# A nanobody on the cysteine loop of a TusA-like protein: a walk through the edits

Our target was a TusA-like sulfurtransferase from Gammaproteobacteria, and our binder was a nanobody. Everything I describe, structures and outcomes alike, was computed; nothing was measured at the bench. Here are the two sequences.

Target: MIETLTCDAELDARGLNCPLPLLKAKMELNRLASGAVLKVIATDAGSQRDFSTFARLSGHTLLHETAESGTYTYWLRKA

Starting nanobody: QVQLVESGGGLVQAGGSLRLSCAASGFRISDGYIAWYRQAPGKEREWVAAIILLLGVTRYADSVKGRFTISRDNAKNTVYLQMNSLKPEDTAVYYCNVYLEENEIEIVEYWGQGTQVTVSA

A model of the two together, with the target as the first chain:
């Protein structure tokens, strides 16, 4: 699915390696109100597993993710 | 004040093993995010391994998977890198790196001074 969701904030984490995409996303989500959506763009292939695990552990919702040509995009809703 | 001190480096023959230590002060490792990097002369610093404590997982660069193991000892506030089946291309200064949240709005990066690992053919 290549559909773009609306978001309240965007984090560009391209070029960053583990663990930076996750840490920056965690900090951005901490600043958002409950129900707000953060879009995260990353290029670290390991981020797919990291964001899946993070959403499960934190209670935030991973609404959607895409993977295209080494670019990975996540939409996370603040719990 | 955050301080990271690496130790355990040395000279070893190819196929040998070393265990590096990174002793932390000024924060608890149980709250931090710890990584190992290495840098060979004339080359860019390269990520090697990390413990992502927020997730309870470890990650490794492809070049070291199956040979290196990152672990921790919370009582000693220390992270280890067990390096097995060492190759000459593993020769580098190894650095411990931590990311801390400051004021809950910034990520600040700290580095140790490094420890030399030399692998002879």
């Amino acid at each position: 699915m290549i559909e773009t969701l609306t978001c309240d904030a965007e984090l560009d984490a391209r070029g960053l390696n583990c663990p930076l995409p996750l840490l920056k996303a965690k900090m951005e989500l901490n600043r958002l109100a409950s129900g707000a959506v953060l879009k995260v763009i990353a290029t670290d292939a390991g981020s797919q597993r990291d964001f899946s695990t993070f959403a499960r552990l934190s209670g935030h919702t991973l609404l959607h993710e895409t993977a295209e040509s080494g670019t990975y995009t996540y939409w996370l809703r603040k719990a | 004040q955050v301080q990271l001190v690496e130790s355990g480096g040395g000279l070893v023959q190819a196929g040998g093993s070393l265990r590096l230590s990174c002793a932390a002060s000024g924060f608890r490792i149980s709250d931090g995010y710890i990584a190992w990097y290495r840098q060979a002369p004339g080359k860019e610093r390269e990520w090697v391994a990390a413990i992502i404590l927020l997730l309870g997982v470890t990650r490794y660069a492809d070049s070291v998977k199956g040979r290196f193991t990152i672990s921790r000892d919370n009582a000693k506030n220390t992270v280890y890198l067990q390096m097995n089946s060492l190759k000459p291309e593993d020769t580098a200064v190894y650095y411990c790196n931590v990311y801390l949240e400051e004021n809950e709005i910034e990520i600040v990066e700290y580095w140790g001074q490094g420890t030399q690992v030399t692998v002879s053919a």

Residues are numbered sequentially along each chain, so the nanobody positions do not follow an antibody scheme.

Proteins of the TusA family carry sulfur on a conserved cysteine. The modelled site included C18 and P19 in a loop, with L20, L22 and L23 just after them. Around this greasy centre lay charge: K24, K26 and R31 on one side, D44 and D50 on another.

In the starting model, the nanobody's Y33 (CDR1) and Y99 (CDR3) covered P19 and L23. From CDR2, I52 met C18 and P19, L54 and L55 reached L22 and F54, and R59 paired with D50. From CDR3, E101 paired with K26, and I107 lay against L23, K24 and M27. This was our first reference.

## 1. L55I + V57I

Both edits were in CDR2. Assuming the binder acquired this pair, the complex was predicted to be more stable, and the double mutant became the reference.

L55 had touched the target's L22, D50, T53 and F54; I55 kept all four and added L57. V57 had no steady partner, whereas I57 rested on R49. Both edits kept the side chains oily, and the extra contact may have helped, but the pair was never split, so neither edit can claim the gain.

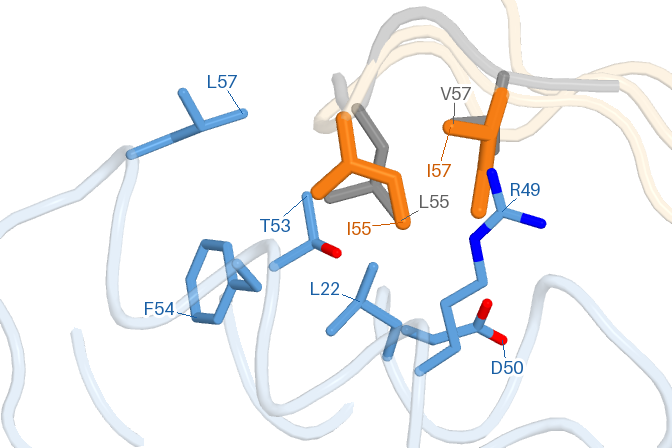
L55I and V57I in close-up, old side chains gray, new ones orange, and target residues L22, R49, D50, T53, F54 and L57 blue. Only one of the repeated predictions is pictured each time, with dashes for its possible hydrogen bonds; the description keeps to bonds found in a majority of the models.

## 2. A35L + E101S

One edit sat at the end of CDR1, the other in CDR3. The pair likely made the binder a looser one than the reference, by our prediction, so neither edit was kept.

A35 had made only marginal contact with C18, while L35 reached P19. Meanwhile W47, a framework residue, lost its contacts with N17 and C18, including a hydrogen bond to the C18 backbone. E101 had paired with K26 and touched M27; S101 held neither. Serine has no charge to offer a lysine, which may be part of the cost, but this mutant could not separate that from the change at A35.

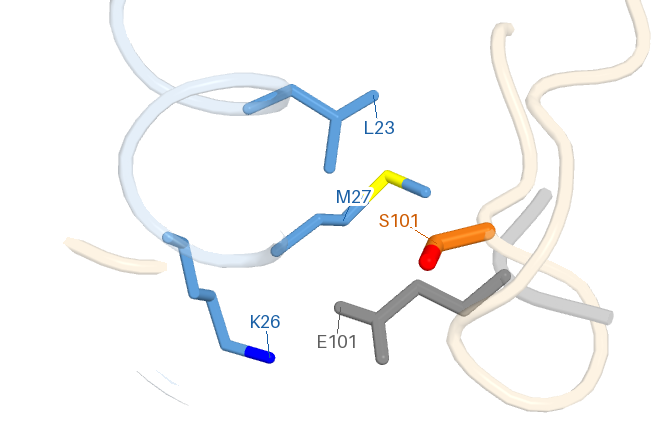
E101S in close-up, with target residues L23, K26 and M27.

## 3. I105T

This was a single CDR3 edit. Our model suggested that I105T enhanced recognition of the target, and T105 joined the reference.

I105 had lain against the target's R31, and its backbone had hydrogen-bonded to the same residue. T105 kept both interactions and added contact with N30. Threonine's hydroxyl is probably better suited than a purely oily chain to a patch made of asparagine and arginine.

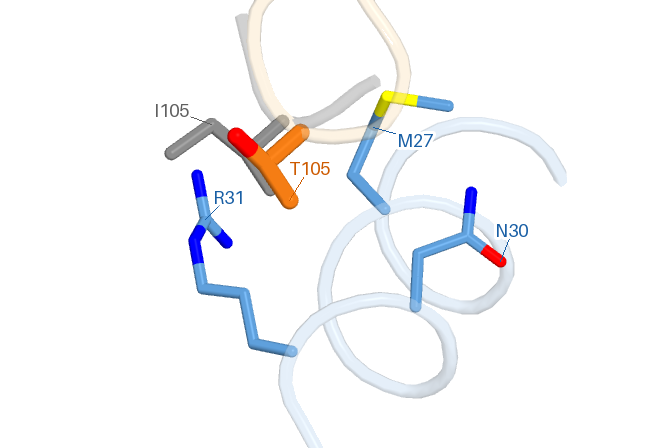
I105T in close-up, with target residues M27, N30 and R31.

## 4. Y33K + L54M

Here CDR1 and CDR2 changed together. In this double mutant, recognition of the target was predicted to be much poorer, and the reference stood.

Y33 had rested on L23. K33 touched P19 and L23, but it brought a positive charge close to the target's K26. M54 kept L54's contacts with L22 and K26 and added F54 of the target. By count, then, contacts were not lacking. Repulsion between the two lysines is a likely contributor, though the pair alone could not tell us how much each edit cost.

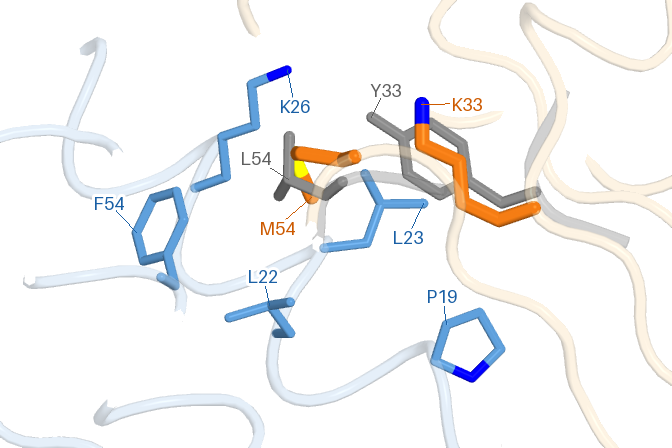
Y33K and L54M in close-up, with target residues P19, L22, L23, K26 and F54.

## 5. E101P

This edit returned to E101 in CDR3, now by itself. Of the two, the reference and the E101P mutant, the better predicted binder was the reference, so E101 stayed.

The glutamate had formed a salt bridge with K26 and touched M27. P101 had no steady contact with the target at all. Proline carries no charge, so the lost pairing with K26 probably explains at least part of the decline.

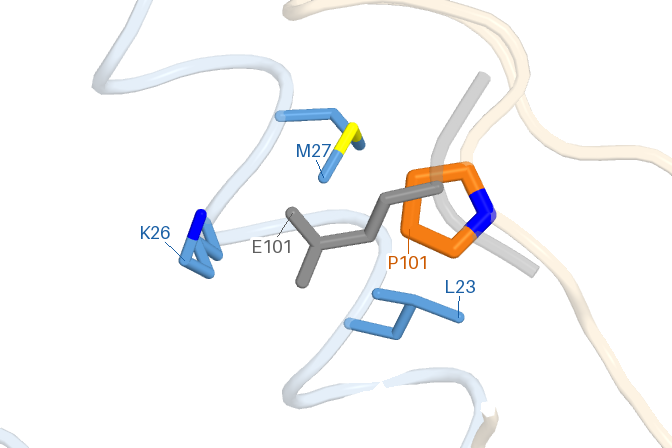
E101P in close-up, with target residues L23, K26 and M27.

## 6. A50V + T105Y

One edit was in CDR2, the other in CDR3. With both applied, contact with the target was expected to weaken, and neither was carried forward.

On paper, little was lost. A50 had touched C18, and V50 touched C18 and P19. Y105 kept T105's contacts with N30 and R31 and the backbone hydrogen bond to R31. The contacts did not explain the result, and the pair left open which edit was responsible.

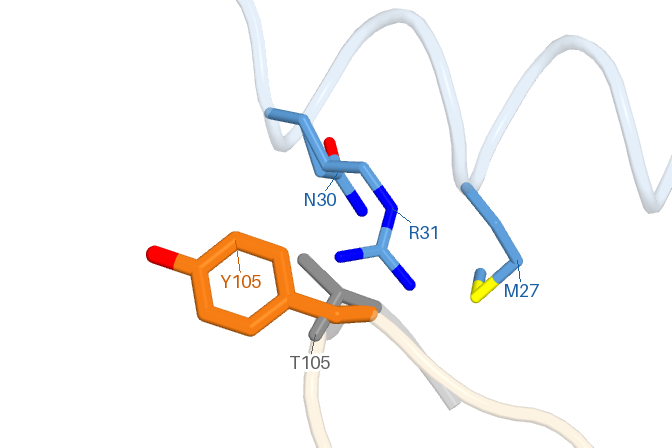
T105Y, from the double mutant, in close-up, with target residues M27, N30 and R31.

## 7. R59Y

R59 sat at the far end of CDR2. Assuming the binder acquired R59Y, the complex was predicted to be far less stable, so the arginine stayed.

In the reference, R59 touched C18 and G46 and made salt bridges with both D44 and D50. Y59 kept C18 and managed a hydrogen bond to D50, but D44 and G46 were lost. Tyrosine is neutral, and one hydrogen bond was probably a poor trade for a positive charge between two acids. New contacts from Y33 and I52 to P19 did not make up for it.

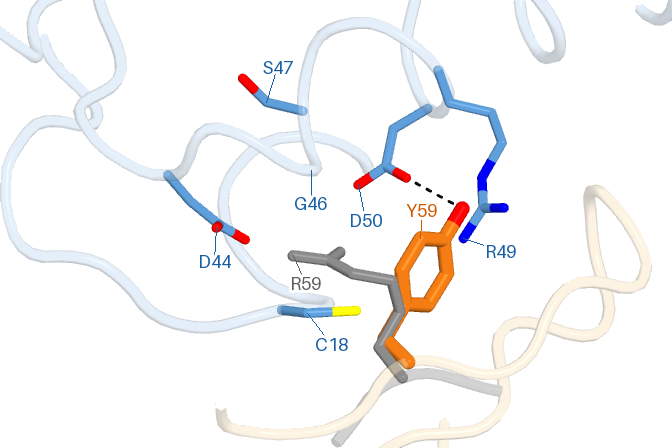
R59Y in close-up, with target residues C18, D44, G46, S47, R49 and D50.

## 8. Y33R

Back in CDR1, Y33 changed alone. Y33R likely made the binder a much looser one than the reference, according to the prediction, and Y33 was retained.

The tyrosine had rested on L23. The model could not place R33 with any confidence, so we had no reliable contacts to read. Still, arginine shares lysine's positive charge, and K26 was nearby, so repulsion is a reasonable inference for both mutants.

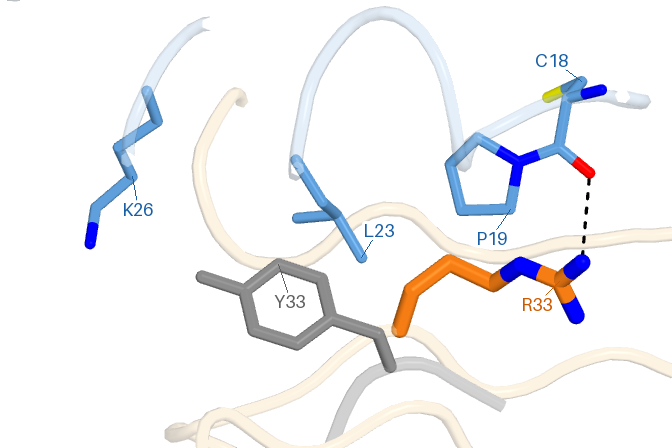
Y33R in close-up, with target residues C18, P19, L23 and K26.

## 9. Y99F + T105Q

Both edits were in CDR3. Our model suggested that the pair hindered recognition of the target, and the reference did not change.

Y99 had covered L20 and L23; F99 did the same and added P19. Q105 kept R31, through both side chain and backbone, but lost T105's contact with N30. That loss may have mattered, as may the missing hydroxyl at position 99. The double mutant could not say which.

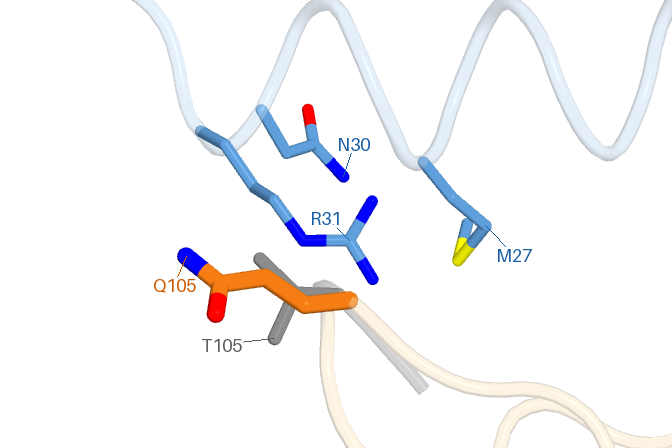
T105Q, from the double mutant, in close-up, with target residues M27, N30 and R31.

## 10. Y99M

Now position 99 changed alone. In the Y99M mutant, recognition of the target was predicted to be poorer, and Y99 stayed.

M99 still reached L20 and L23, and it gained P19, as did I52. The contact list therefore gave no reason for the drop. Methionine is oily but has no aromatic ring, and a flat ring may simply suit this proline and leucine surface better.

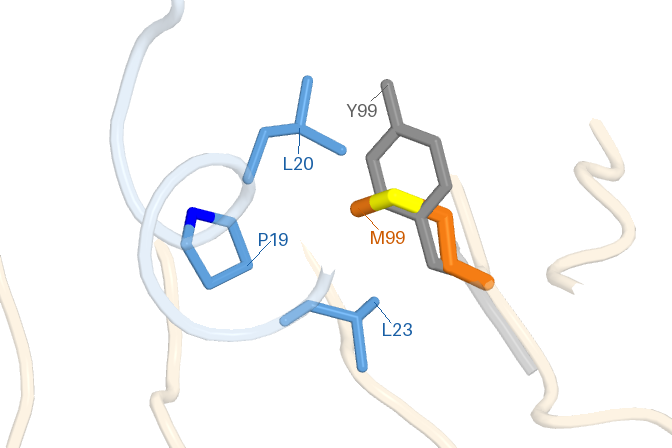
Y99M in close-up, with target residues P19, L20 and L23.

## 11. I57L

This edit swapped one oily CDR2 side chain for another of the same size. Of the two, the reference and the I57L mutant, neither was predicted to be the better binder, and we kept I57.

I57 had only grazed R49 and D50, and L57 rested on R49. Y37 also gained a hydrogen bond to N17. With such light contact at position 57, the shape of the side chain probably mattered little.

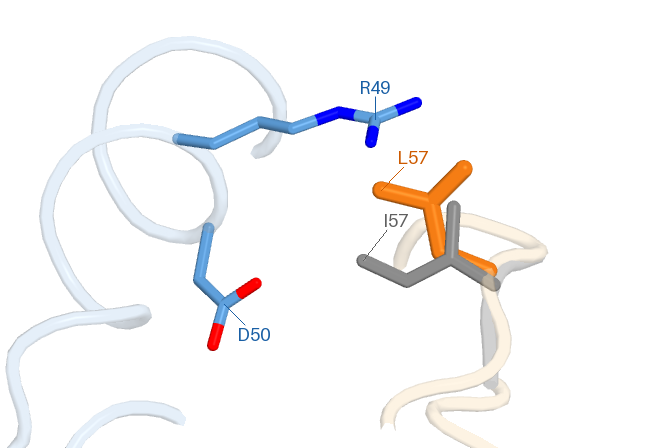
I57L in close-up, with target residues R49 and D50.

## 12. T105G

In CDR3, T105 was cut back to glycine. With T105G applied, contact with the target was expected to weaken greatly, so the threonine remained.

G105 kept the backbone hydrogen bond to R31 but lost the contact with N30 and the side-chain contact with R31. Next door, E104 lost its backbone hydrogen bond to N30. Glycine has no side chain to offer, so the surviving backbone bond was evidently not enough in the model.

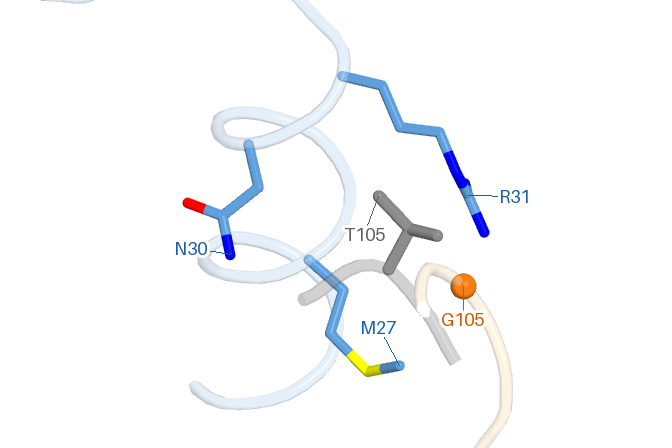
T105G in close-up, with target residues M27, N30 and R31.

## 13. L54F

This CDR2 edit replaced a leucine with a bulkier aromatic. Assuming the binder acquired L54F, the complex was predicted to be less stable, and L54 was kept.

The new phenylalanine held L22 and K26 and added the target's own F54. I52 and I57 gained contacts too, with P19 and T53. Against that, E104 lost its backbone hydrogen bond to N30. The contacts did not settle the matter; the larger ring may have fitted less comfortably.

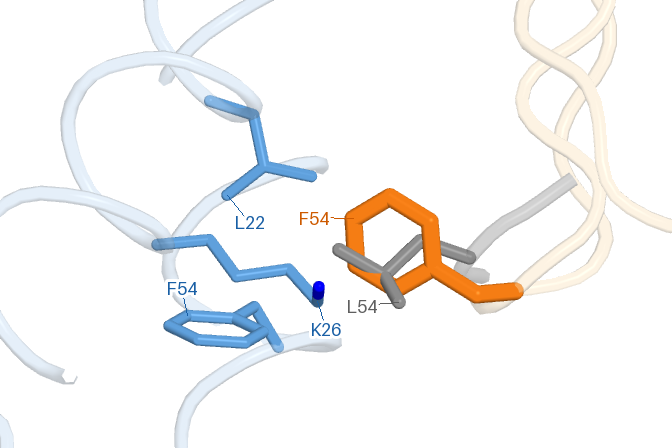
L54F in close-up, with target residues L22, K26 and F54.

## 14. I52P

I52 lay near the start of CDR2. I52P likely made the binder a looser one than the reference, again by prediction, and the isoleucine stayed.

P52 still touched C18, and Y33 gained P19, but I55 lost L57. Proline restricts the backbone, so the edit may have disturbed the loop around it.

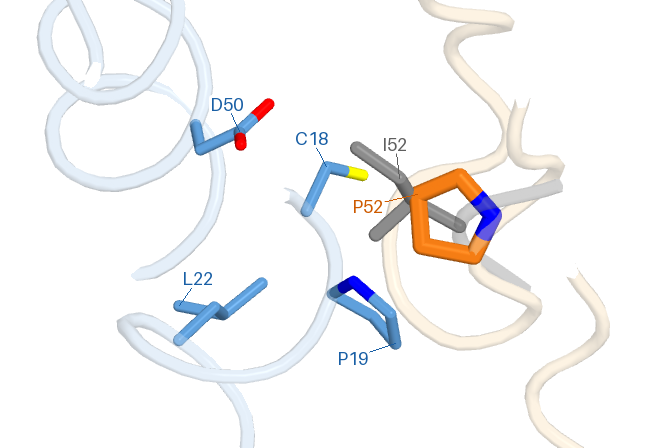
I52P in close-up, with target residues C18, P19, L22 and D50.

## 15. T105Y

This edit had appeared earlier beside A50V; here it stood alone. Our model suggested that T105Y did not appreciably affect recognition of the target, and the reference kept T105.

Y105 held the same contacts with N30 and R31. Tyrosine, like threonine, has a hydroxyl, which may be why it was tolerated. The result also threw light on the earlier pair: since T105Y cost little alone, A50V was the more likely source of that decline.

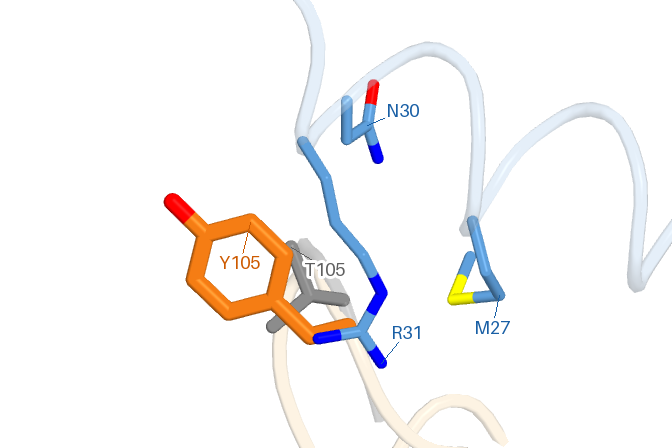
T105Y in close-up, with target residues M27, N30 and R31.

## 16. R59K + T105S

One edit was in CDR2, the other in CDR3. In the double mutant, recognition of the target was predicted to be poorer, and both edits were dropped.

K59 kept C18 and the salt bridges to D44 and D50, losing only G46. S105 kept the backbone hydrogen bond to R31 but lost the side-chain contacts with N30 and R31. Serine is smaller than threonine, so reduced reach may have contributed, but the two edits were not separated.

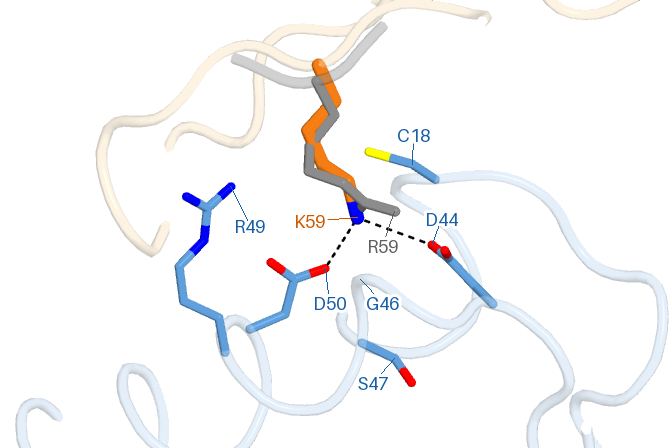
R59K, from the double mutant, in close-up, with target residues C18, D44, G46, S47, R49 and D50.

## 17. I55Y

Here the CDR2 position from the opening pair changed again. Of the two, the reference and the I55Y mutant, the better predicted binder was the mutant, and Y55 entered the reference.

I55 had touched L22, D50, T53, F54 and L57. Y55 kept L22, F54 and L57 and formed a hydrogen bond to K26. Y33 also gained a hydrogen bond to K26, while L54 lost its contacts with L22 and K26. Tyrosine can cover oily residues and still offer a polar group, which probably outweighed the contacts given up.

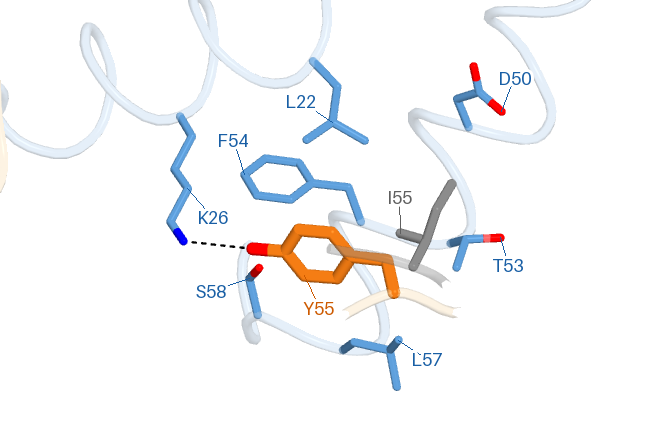
I55Y in close-up, with target residues L22, K26, D50, T53, F54, L57 and S58.

## The final design

The best design carried L55Y, V57I and I105T relative to the start, and was predicted to be a far better binder than the starting nanobody.

Final nanobody: QVQLVESGGGLVQAGGSLRLSCAASGFRISDGYIAWYRQAPGKEREWVAAIILLYGITRYADSVKGRFTISRDNAKNTVYLQMNSLKPEDTAVYYCNVYLEENETEIVEYWGQGTQVTVSA

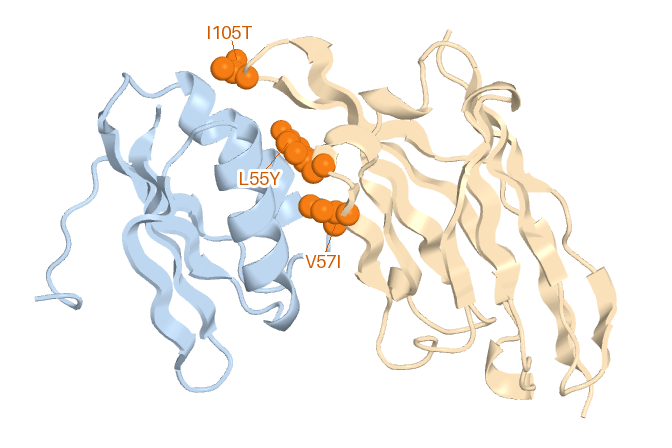
The whole final complex, target pale blue and binder pale orange, with the side chains that differ from the start as orange spheres.

## What this target wants from a binder

The predictions favored aromatic side chains over the oily centre. Y33 suited P19, L23 and K26, and positive charge there looked costly. Y99 suited L20 and L23; methionine was weaker, while phenylalanine was tried only alongside another edit. At position 55, tyrosine did better than isoleucine by joining oily contact to a hydrogen bond with K26.

Charge needed to be matched. R59 belonged between D44 and D50, and tyrosine was a poor substitute; lysine was never tested alone. E101 belonged opposite K26, and proline there was unfavorable.

Beside N30 and R31, position 105 favored threonine, with tyrosine about equal. Isoleucine was weaker and glycine much worse.

The rest of CDR2 called for restraint. The predictions favored I52 over proline and L54 over phenylalanine, accepted isoleucine or leucine at position 57, and hinted that position 50 should stay small. Above all, they advised against judging a mutant by its number of contacts: several gained some and were still predicted to bind less well.